# A minibinder meets a HicB family protein

Let's begin with a phenylalanine. It sits on a helix of our target, a HicB family protein from Candidatus Roizmanbacteria, with leucines nearby and a stretch of strands alongside. Our 92-residue minibinder lays two helices across this surface. Every structure and every outcome we discuss is computed, and none is measured.

Here is the target: METRILNYKIVIEKEKDDFVAYCQVLGLSDYGKTIDQALKRMKDLIKFHVELLTDSGYAVPVEKESSTLITSVEIPVSSSIKFSYV

And here is the starting binder: MNIEKVLEKLDEYEDEILEVIDKDGKPMNRKSVKVHMELFKKVLDANPSQKQLDKLEEAADYLEEFFSGFPNADKLDDVYDYMYDVVEELKN

Co-folded model of the target and the binder:
């Protein structure tokens, strides 16, 4: 049996007392009181969603790894990040 | 069970969920619920196996947990109960 590792990009936004996690490729969101909780709930949601698609014979949307570089730079700015809807 | 009526009722319940999100949620939450409900209805309408029905129960549980942090979560109790009852009826 072969296994494959899927990687999905997750965006997190702070909202009042919550952190909201969003997976754009799958169109899924979840939330938690901490970043770690929001990520854990998102990971569990993605796992459930992918398993149901697979068990039902549907294609799983995946992100291609090859031609996109995501990196980071350190910039001294406000500690908050705000996103507009797209 | 009349699947066409079940799907129509699930569509009505989806609208109720979206109204709660429109009050207290974000556009991302709207999309996520639509994705969740679309898959639930699609699997339900495709003569699901017992293994798929177990997953659909999990889908109903997830939805209830998702809204447990919302101020008006009790307004959706009928939705979760209906989803669970439909799945339970197909399992038996």
């Amino acid at each position: 049996m072969e296994t494959r590792i899927l990687n999905y990009k997750i965006v997190i936004e702070k909202e009042k007392d919550d952190f909201v996690a969003y997976c754009q490729v799958l169109g899924l969101s979840d939330y938690g009181k901490t970043i770690d909780q929001a990520l854990k709930r998102m990971k569990d949601l993605i796992k459930f969603h992918v398993e149901l698609l697979t068990d039902s014979g549907y294609a799983v949307p995946v992100e291609k790894e090859s031609s996109t570089l995501i990196t980071s730079v350190e910039i001294p700015v406000s500690s908050s990040i705000k996103f507009s809807y797209v | 069970m009349n699947i066409e009526k079940v799907l129509e009722k699930l569509d009505e319940y989806e609208d109720e969920i979206l109204e709660v999100i429109d009050k207290d949620g974000k556009p991302m939450n709207r999309k996520s619920v639509k994705v969740h409900m679309e898959l639930f209805k699609k699997v339900l309408d495709a003569n699901p196996s017992q293994k798929q029905l177990d997953k659909l129960e999990e889908a109903a549980d997830y939805l209830e947990e998702f809204f447990s942090g919302f101020p008006n979560a009790d307004k959706l109790d009928d939705v979760y109960d209906y989803m669970y009852d439909v799945v339970e009826e197909l399992k038996n």

That phenylalanine is the target's Phe48, and it faces the binder's third helix. The binder's second helix runs from the strand residues Gly27 to Ser29 of the target toward its Leu52. At each step we make substitutions in the parent sequence, meaning the best design so far, and compare the two.

## Ser32→Gln and Leu39→Val

After Ser32→Gln and Leu39→Val, the binder shows a large predicted loss in affinity. In the parent, Ser32 hydrogen-bonds to the target's strand backbone, while Leu39 nestles among the target's His49, Leu52, Leu53 and Tyr58. The variant has no reliable pose. Glutamine may crowd the strand, or valine may underfill the pocket; we cannot separate the two.

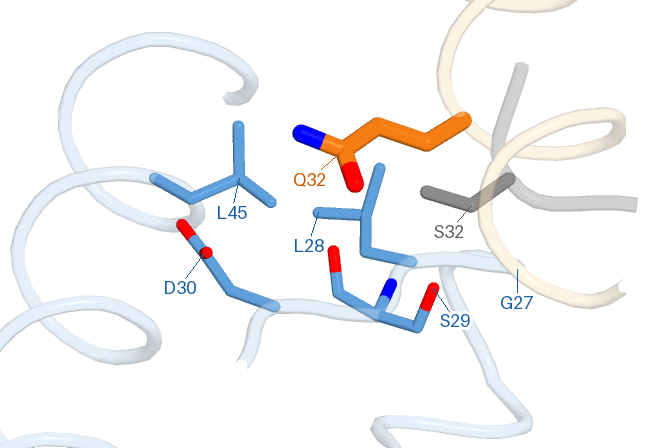
Ser32→Gln beside the target's Gly27, Leu28 and Ser29, with the old side chain gray, the new one orange and target residues blue. Each close-up shows one of several predicted models, with close polar atoms joined by dashes; the text goes by what most predictions agree on, which may be fewer bonds.

## Leu39→Lys and Glu58→Thr

Next we make Leu39→Lys and Glu58→Thr, and predicted binding declines steeply. The model cannot place this binder with confidence. Lysine would bring a charge into that largely hydrophobic pocket, a plausible cost, though threonine also shortens a side chain that rests on the target's Phe48.

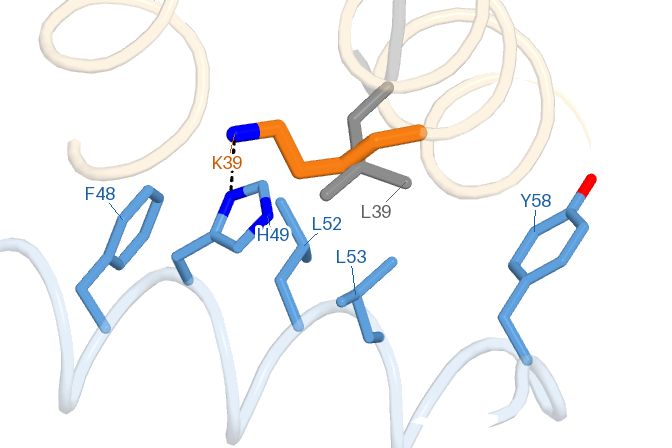
Leu39→Lys among the target's His49, Leu52, Leu53 and Tyr58.

## Lys55→Tyr and Phe66→Lys

Together, Lys55→Tyr and Phe66→Lys are predicted to be highly unfavorable. The parent's Lys55 lies across the target's Phe48 and Leu52 and pairs with Glu51; its Phe66 covers the target's Asp30 and Tyr31. A salt bridge and an aromatic contact are at stake at once, and no dependable complex emerges to distinguish them.

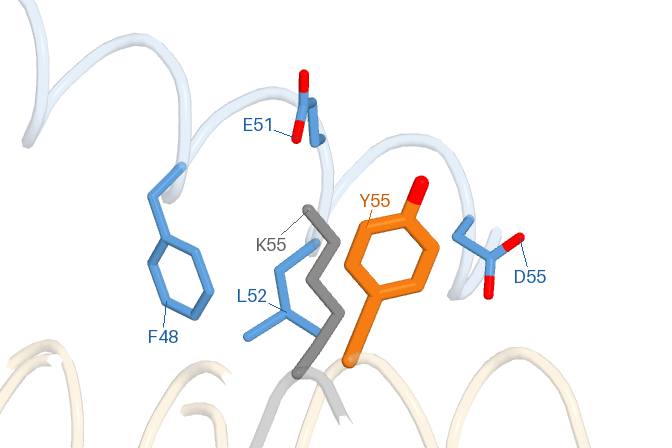
Lys55→Tyr near the target's Phe48, Glu51, Leu52 and Asp55.

## Val43→Leu

Set Val43→Leu against the parent sequence, and the prediction is far worse. Valine, on the second helix, touches the target's Leu52. Leucine is hydrophobic too, yet the pose becomes uncertain, which suggests little room for a longer side chain.

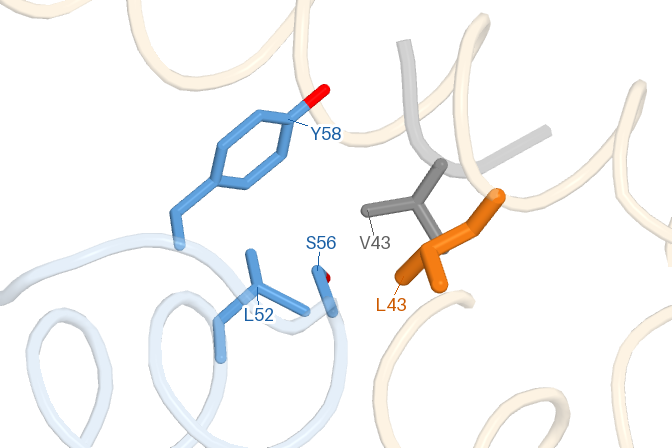
Val43→Leu beside the target's Leu52, Ser56 and Tyr58.

## Val35→Trp and Phe66→Tyr

Val35→Trp with Phe66→Tyr may render the binder much less potent, the prediction says. Val35 sits against the target's Gly27 and Leu28, where tryptophan could be too bulky. But the hydroxyl added at binder position 66, by the target's Asp30 and Tyr31, could also matter, and we have no trustworthy pose to inspect.

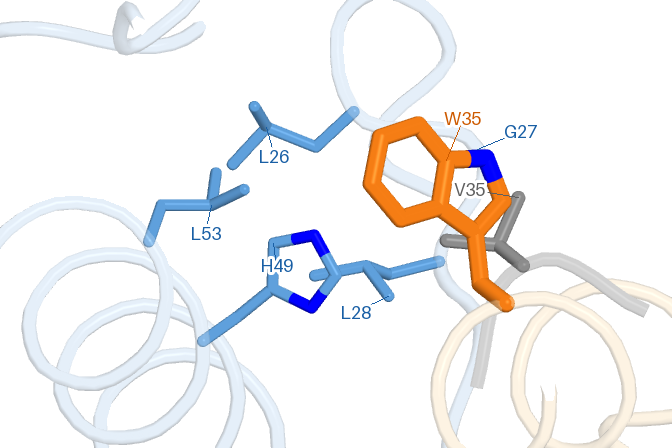
Val35→Trp near the target's Leu26, Gly27 and Leu28.

## Lys42→Gly

The Lys42→Gly variant is predicted to engage the target far less strongly than its parent. The lysine leans on the target's Tyr58. Glycine removes that side chain and tends to loosen helices, and either effect might explain why the binder finds no settled position.

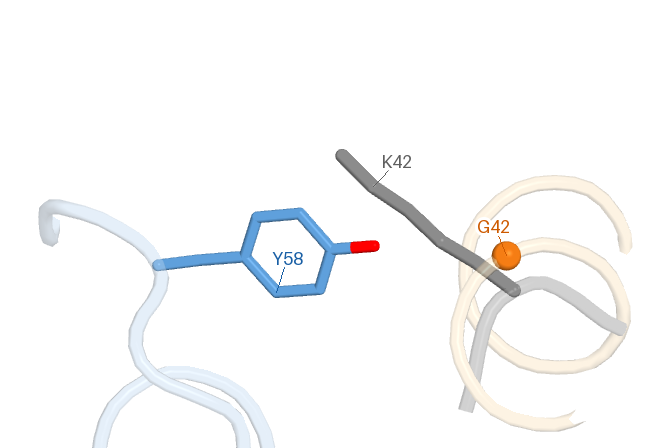
Lys42→Gly next to the target's Tyr58.

## Phe67→Tyr

With Phe67→Tyr, we expect a loss in affinity. Phe67, on the third helix, only grazes the target's Tyr31, so the contacts hardly explain why the pose turns unreliable. Perhaps the hydroxyl disturbs the binder's own packing.

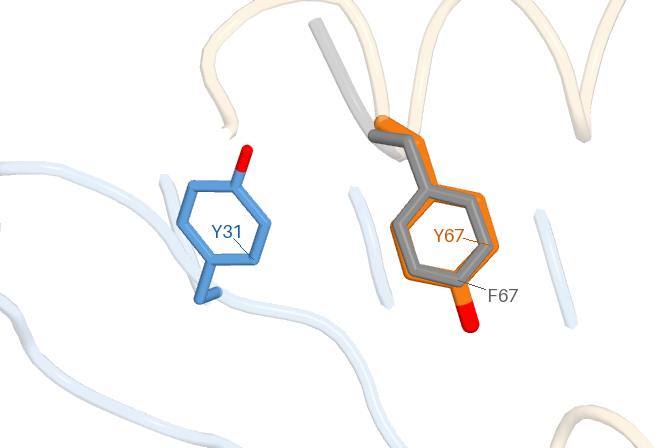
Phe67→Tyr near the target's Tyr31.

## Lys31→Glu

Now we make Lys31→Glu, and predicted binding improves. On the second helix, lysine hydrogen-bonds to the target's Tyr22 and touches Gly27; glutamate retains only the Gly27 contact. The binder's Tyr62 also gives up its hold on the target's Ser29 and Asp30. These losses do not explain a gain, but this becomes our parent sequence.

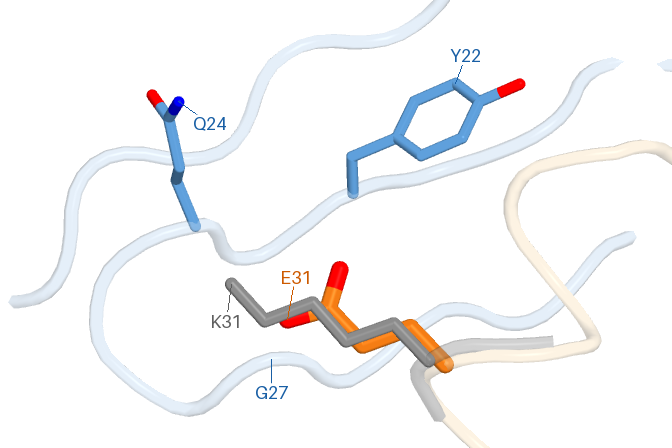
Lys31→Glu with the target's Tyr22, Gln24 and Gly27.

## Gln52→Glu

Gln52→Glu is strongly unfavorable for predicted binding, and the pose is no longer credible. Glutamine, on the third helix, hydrogen-bonds to the target's Ser56. Glutamate has a similar shape but cannot donate that kind of bond, and its charge may be repelled by the target's Asp55.

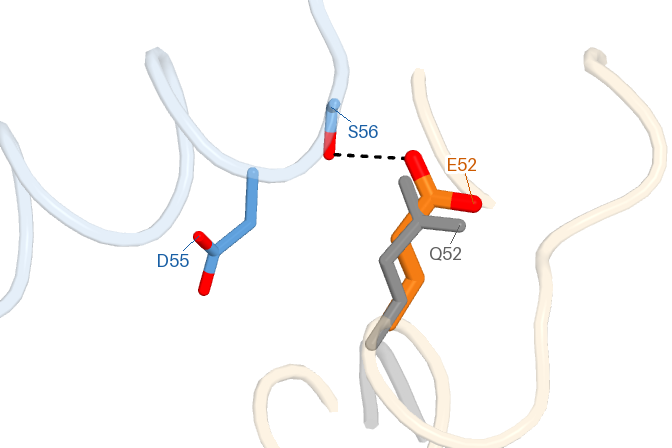
Gln52→Glu beside the target's Asp55 and Ser56.

## Asn2→Asp

Compare Asn2→Asp with the parent, and computed binding is much worse. Neither residue, in the loop at the binder's beginning, keeps any lasting contact with the target. The interface offers no explanation here.

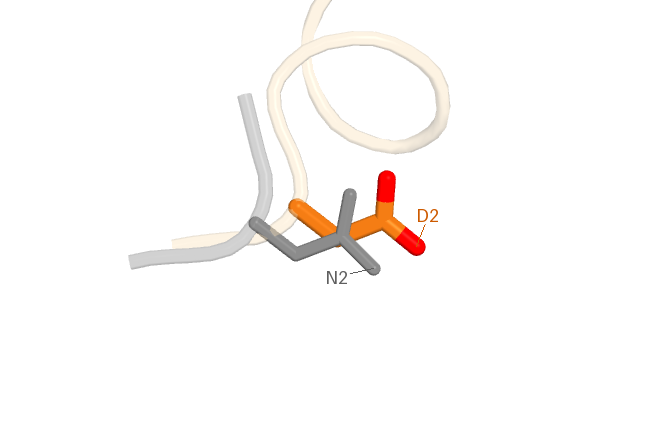
Asn2→Asp, with no target residue close enough to draw.

## Ser32→Pro and Ala46→Asp

Ser32→Pro and Ala46→Asp are expected to leave the binder far less potent, with no convincing placement. Proline lacks serine's hydroxyl and a backbone NH, so it could upset both the helix and the hydrogen bond to the target's Ser29. Meanwhile, aspartate puts charge on a binder loop that brushes the target's Tyr58. Either could be responsible.

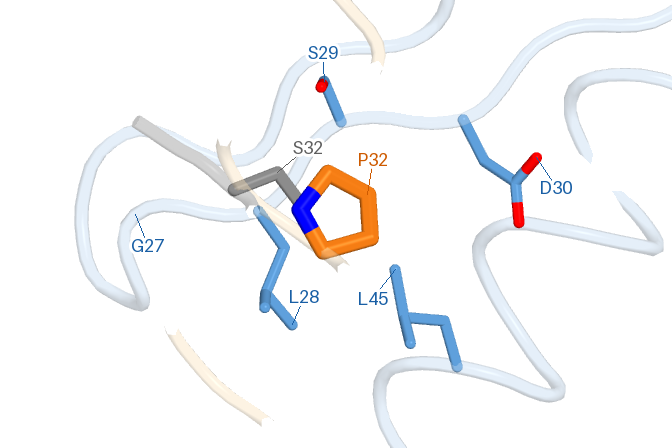
Ser32→Pro against the target's Gly27, Leu28 and Ser29.

## Met28→Arg and Tyr62→Met

The variant with Met28→Arg and Tyr62→Met is predicted to engage the target more strongly. Arginine preserves methionine's contact with the target's Tyr22 and its backbone bond to Ser29. On the third helix, Tyr62 reaches only the target's Leu45, whereas Met62 reaches Phe48 too; a flexible, nonpolar chain may fit better between them. The binder's His36 also gains a hydrogen bond to the target's His49. We cannot divide the credit, and we carry both substitutions forward.

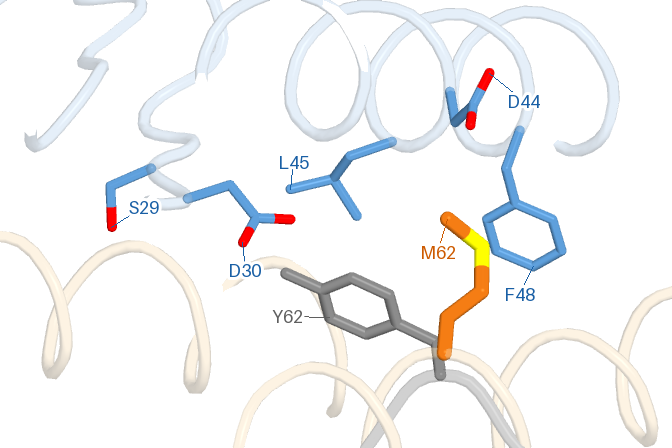
Tyr62→Met near the target's Asp30, Leu45 and Phe48.

## Asn29→His

After Asn29→His, the binder shows a predicted gain in affinity. Asparagine offers a hydrogen bond to the target's Ser29. Histidine keeps that bond and spreads its ring over the target's Val20, Ser29, Asp30 and Tyr31, which probably helps. Next door, the binder's Arg28 trades its contacts with Tyr22 and Ser29 for a salt bridge to the target's Glu15. This is our new parent sequence.

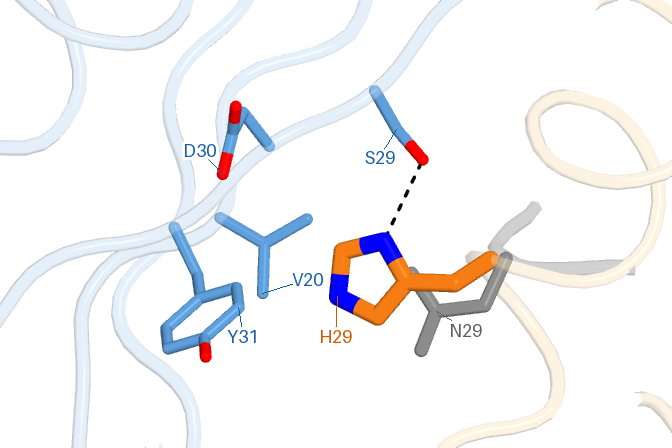
Asn29→His over the target's Val20, Ser29, Asp30 and Tyr31.

## His29→Ile

At the same position we make His29→Ile, and predicted binding declines. Isoleucine touches only the target's Ser29 and Asp30, and its side chain cannot hydrogen-bond. The binder's Arg28 loses the parent's salt bridges to the target's Glu13 and Glu15, and its Glu31 loses a bond to Tyr22. Across three residues tried here, a ring that is also polar seems the best fit.

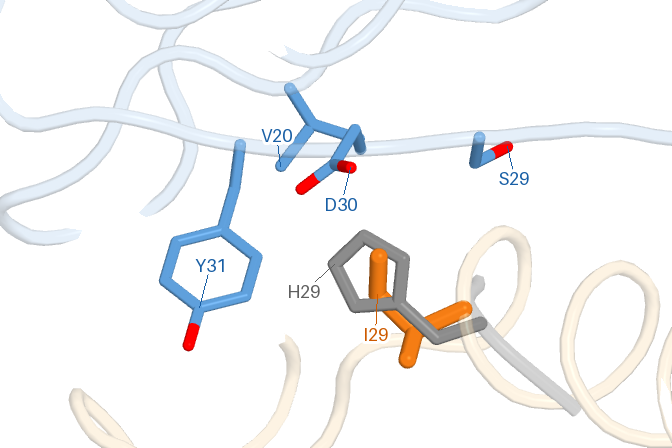
His29→Ile over the target's Val20, Ser29, Asp30 and Tyr31.

## Lys55→Tyr and Glu65→Lys

Lys55→Tyr with Glu65→Lys is about neutral for predicted binding, so the parent stays. Tyrosine gives up the salt bridge to the target's Glu51 but lies against Phe48, Glu51, Leu52 and Asp55. Lys65 forfeits glutamate's bridge to the target's Arg41, while the binder's His36 picks up His49. Gains may offset losses. Since tyrosine is tolerated here, Phe66→Lys looks the likelier cause of the earlier drop, although the parent has changed.

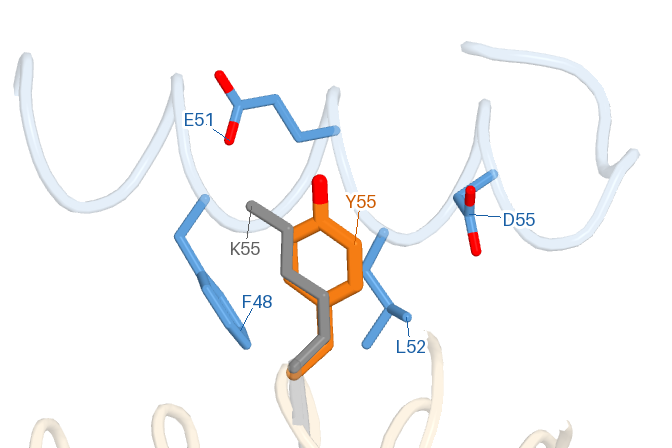
Lys55→Tyr against the target's Phe48, Glu51, Leu52 and Asp55.

## Glu31→Ser and Ser68→His

Put Glu31→Ser and Ser68→His beside the parent, and the predictions are roughly equivalent, so we keep neither. Serine exchanges glutamate's contacts, including its bond to the target's Tyr22, for a hydrogen bond to the Gly27 backbone. Binder position 68 merely skims the target's Tyr31 either way. Perhaps the earlier gain at position 31 came from removing lysine more than from adding a negative charge.

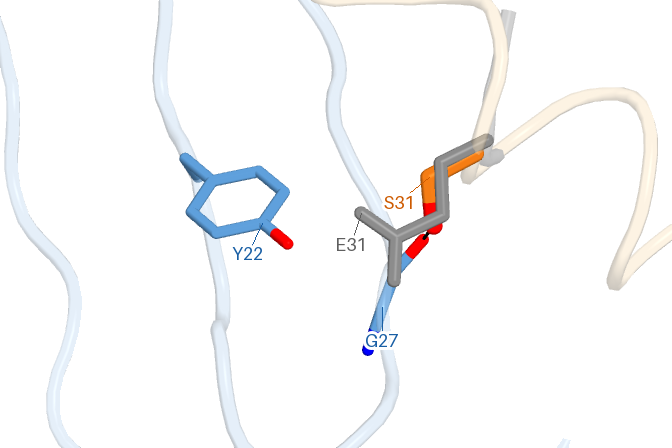
Glu31→Ser beside the target's Tyr22 and Gly27.

## Lys55→Thr and Phe67→Tyr

Lys55→Thr with Phe67→Tyr may make the binder much less potent, according to the model. Threonine still touches the target's Phe48 and Leu52, but it loses the Glu51 bridge without gaining tyrosine's broader coverage. Tyr67 has no persistent target contact. Because Phe67→Tyr is unfavorable alone in an earlier parent, we cannot assign this drop to threonine.

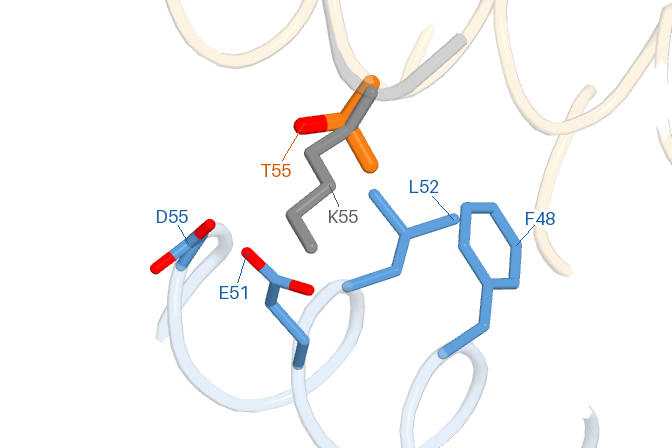
Lys55→Thr near the target's Phe48, Glu51 and Leu52.

## What this target wants

Our best design carries Met28→Arg, Asn29→His, Lys31→Glu and Tyr62→Met. It is predicted to bind far better than the starting binder, with a confidently modelled interface.

Its sequence is: MNIEKVLEKLDEYEDEILEVIDKDGKPRHRESVKVHMELFKKVLDANPSQKQLDKLEEAADMLEEFFSGFPNADKLDDVYDYMYDVVEELKN

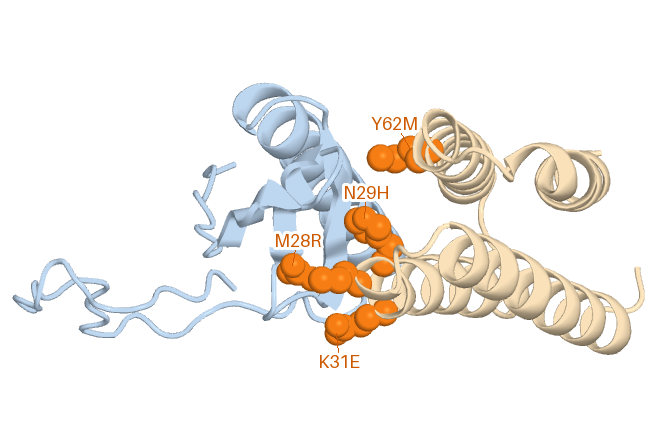
The final complex, with the target pale blue, the binder pale orange and side chains that differ from the start as orange spheres.

Along the target's strands, the predictions favor a polar ring at binder position 29, where histidine both covers the surface and hydrogen-bonds to Ser29. The binder's Arg28 complements the target's Glu13 and Glu15, and position 31 appears to prefer glutamate or serine to lysine. Small residues at binder positions 32 and 35 and phenylalanine at 66 are worth keeping, though they are tested only in paired substitutions.

Against the target's helix, the predictions favor a close hydrophobic fit: the binder's Leu39 in the pocket by Leu52, its compact Val43 alongside, and its Met62 across Leu45 and Phe48. At the rim, they favor the binder's Lys42 on the target's Tyr58, a neutral Gln52 facing Ser56, and probably a long or broad side chain, lysine or tyrosine, at binder position 55.

They argue against extra length at binder position 43, glycine at 42, an acid at 52 and, less certainly, charge at 39 or 66 and proline at 32. They also favor leaving the binder's Asn2 and Phe67 alone, even though neither has much to do with the target directly.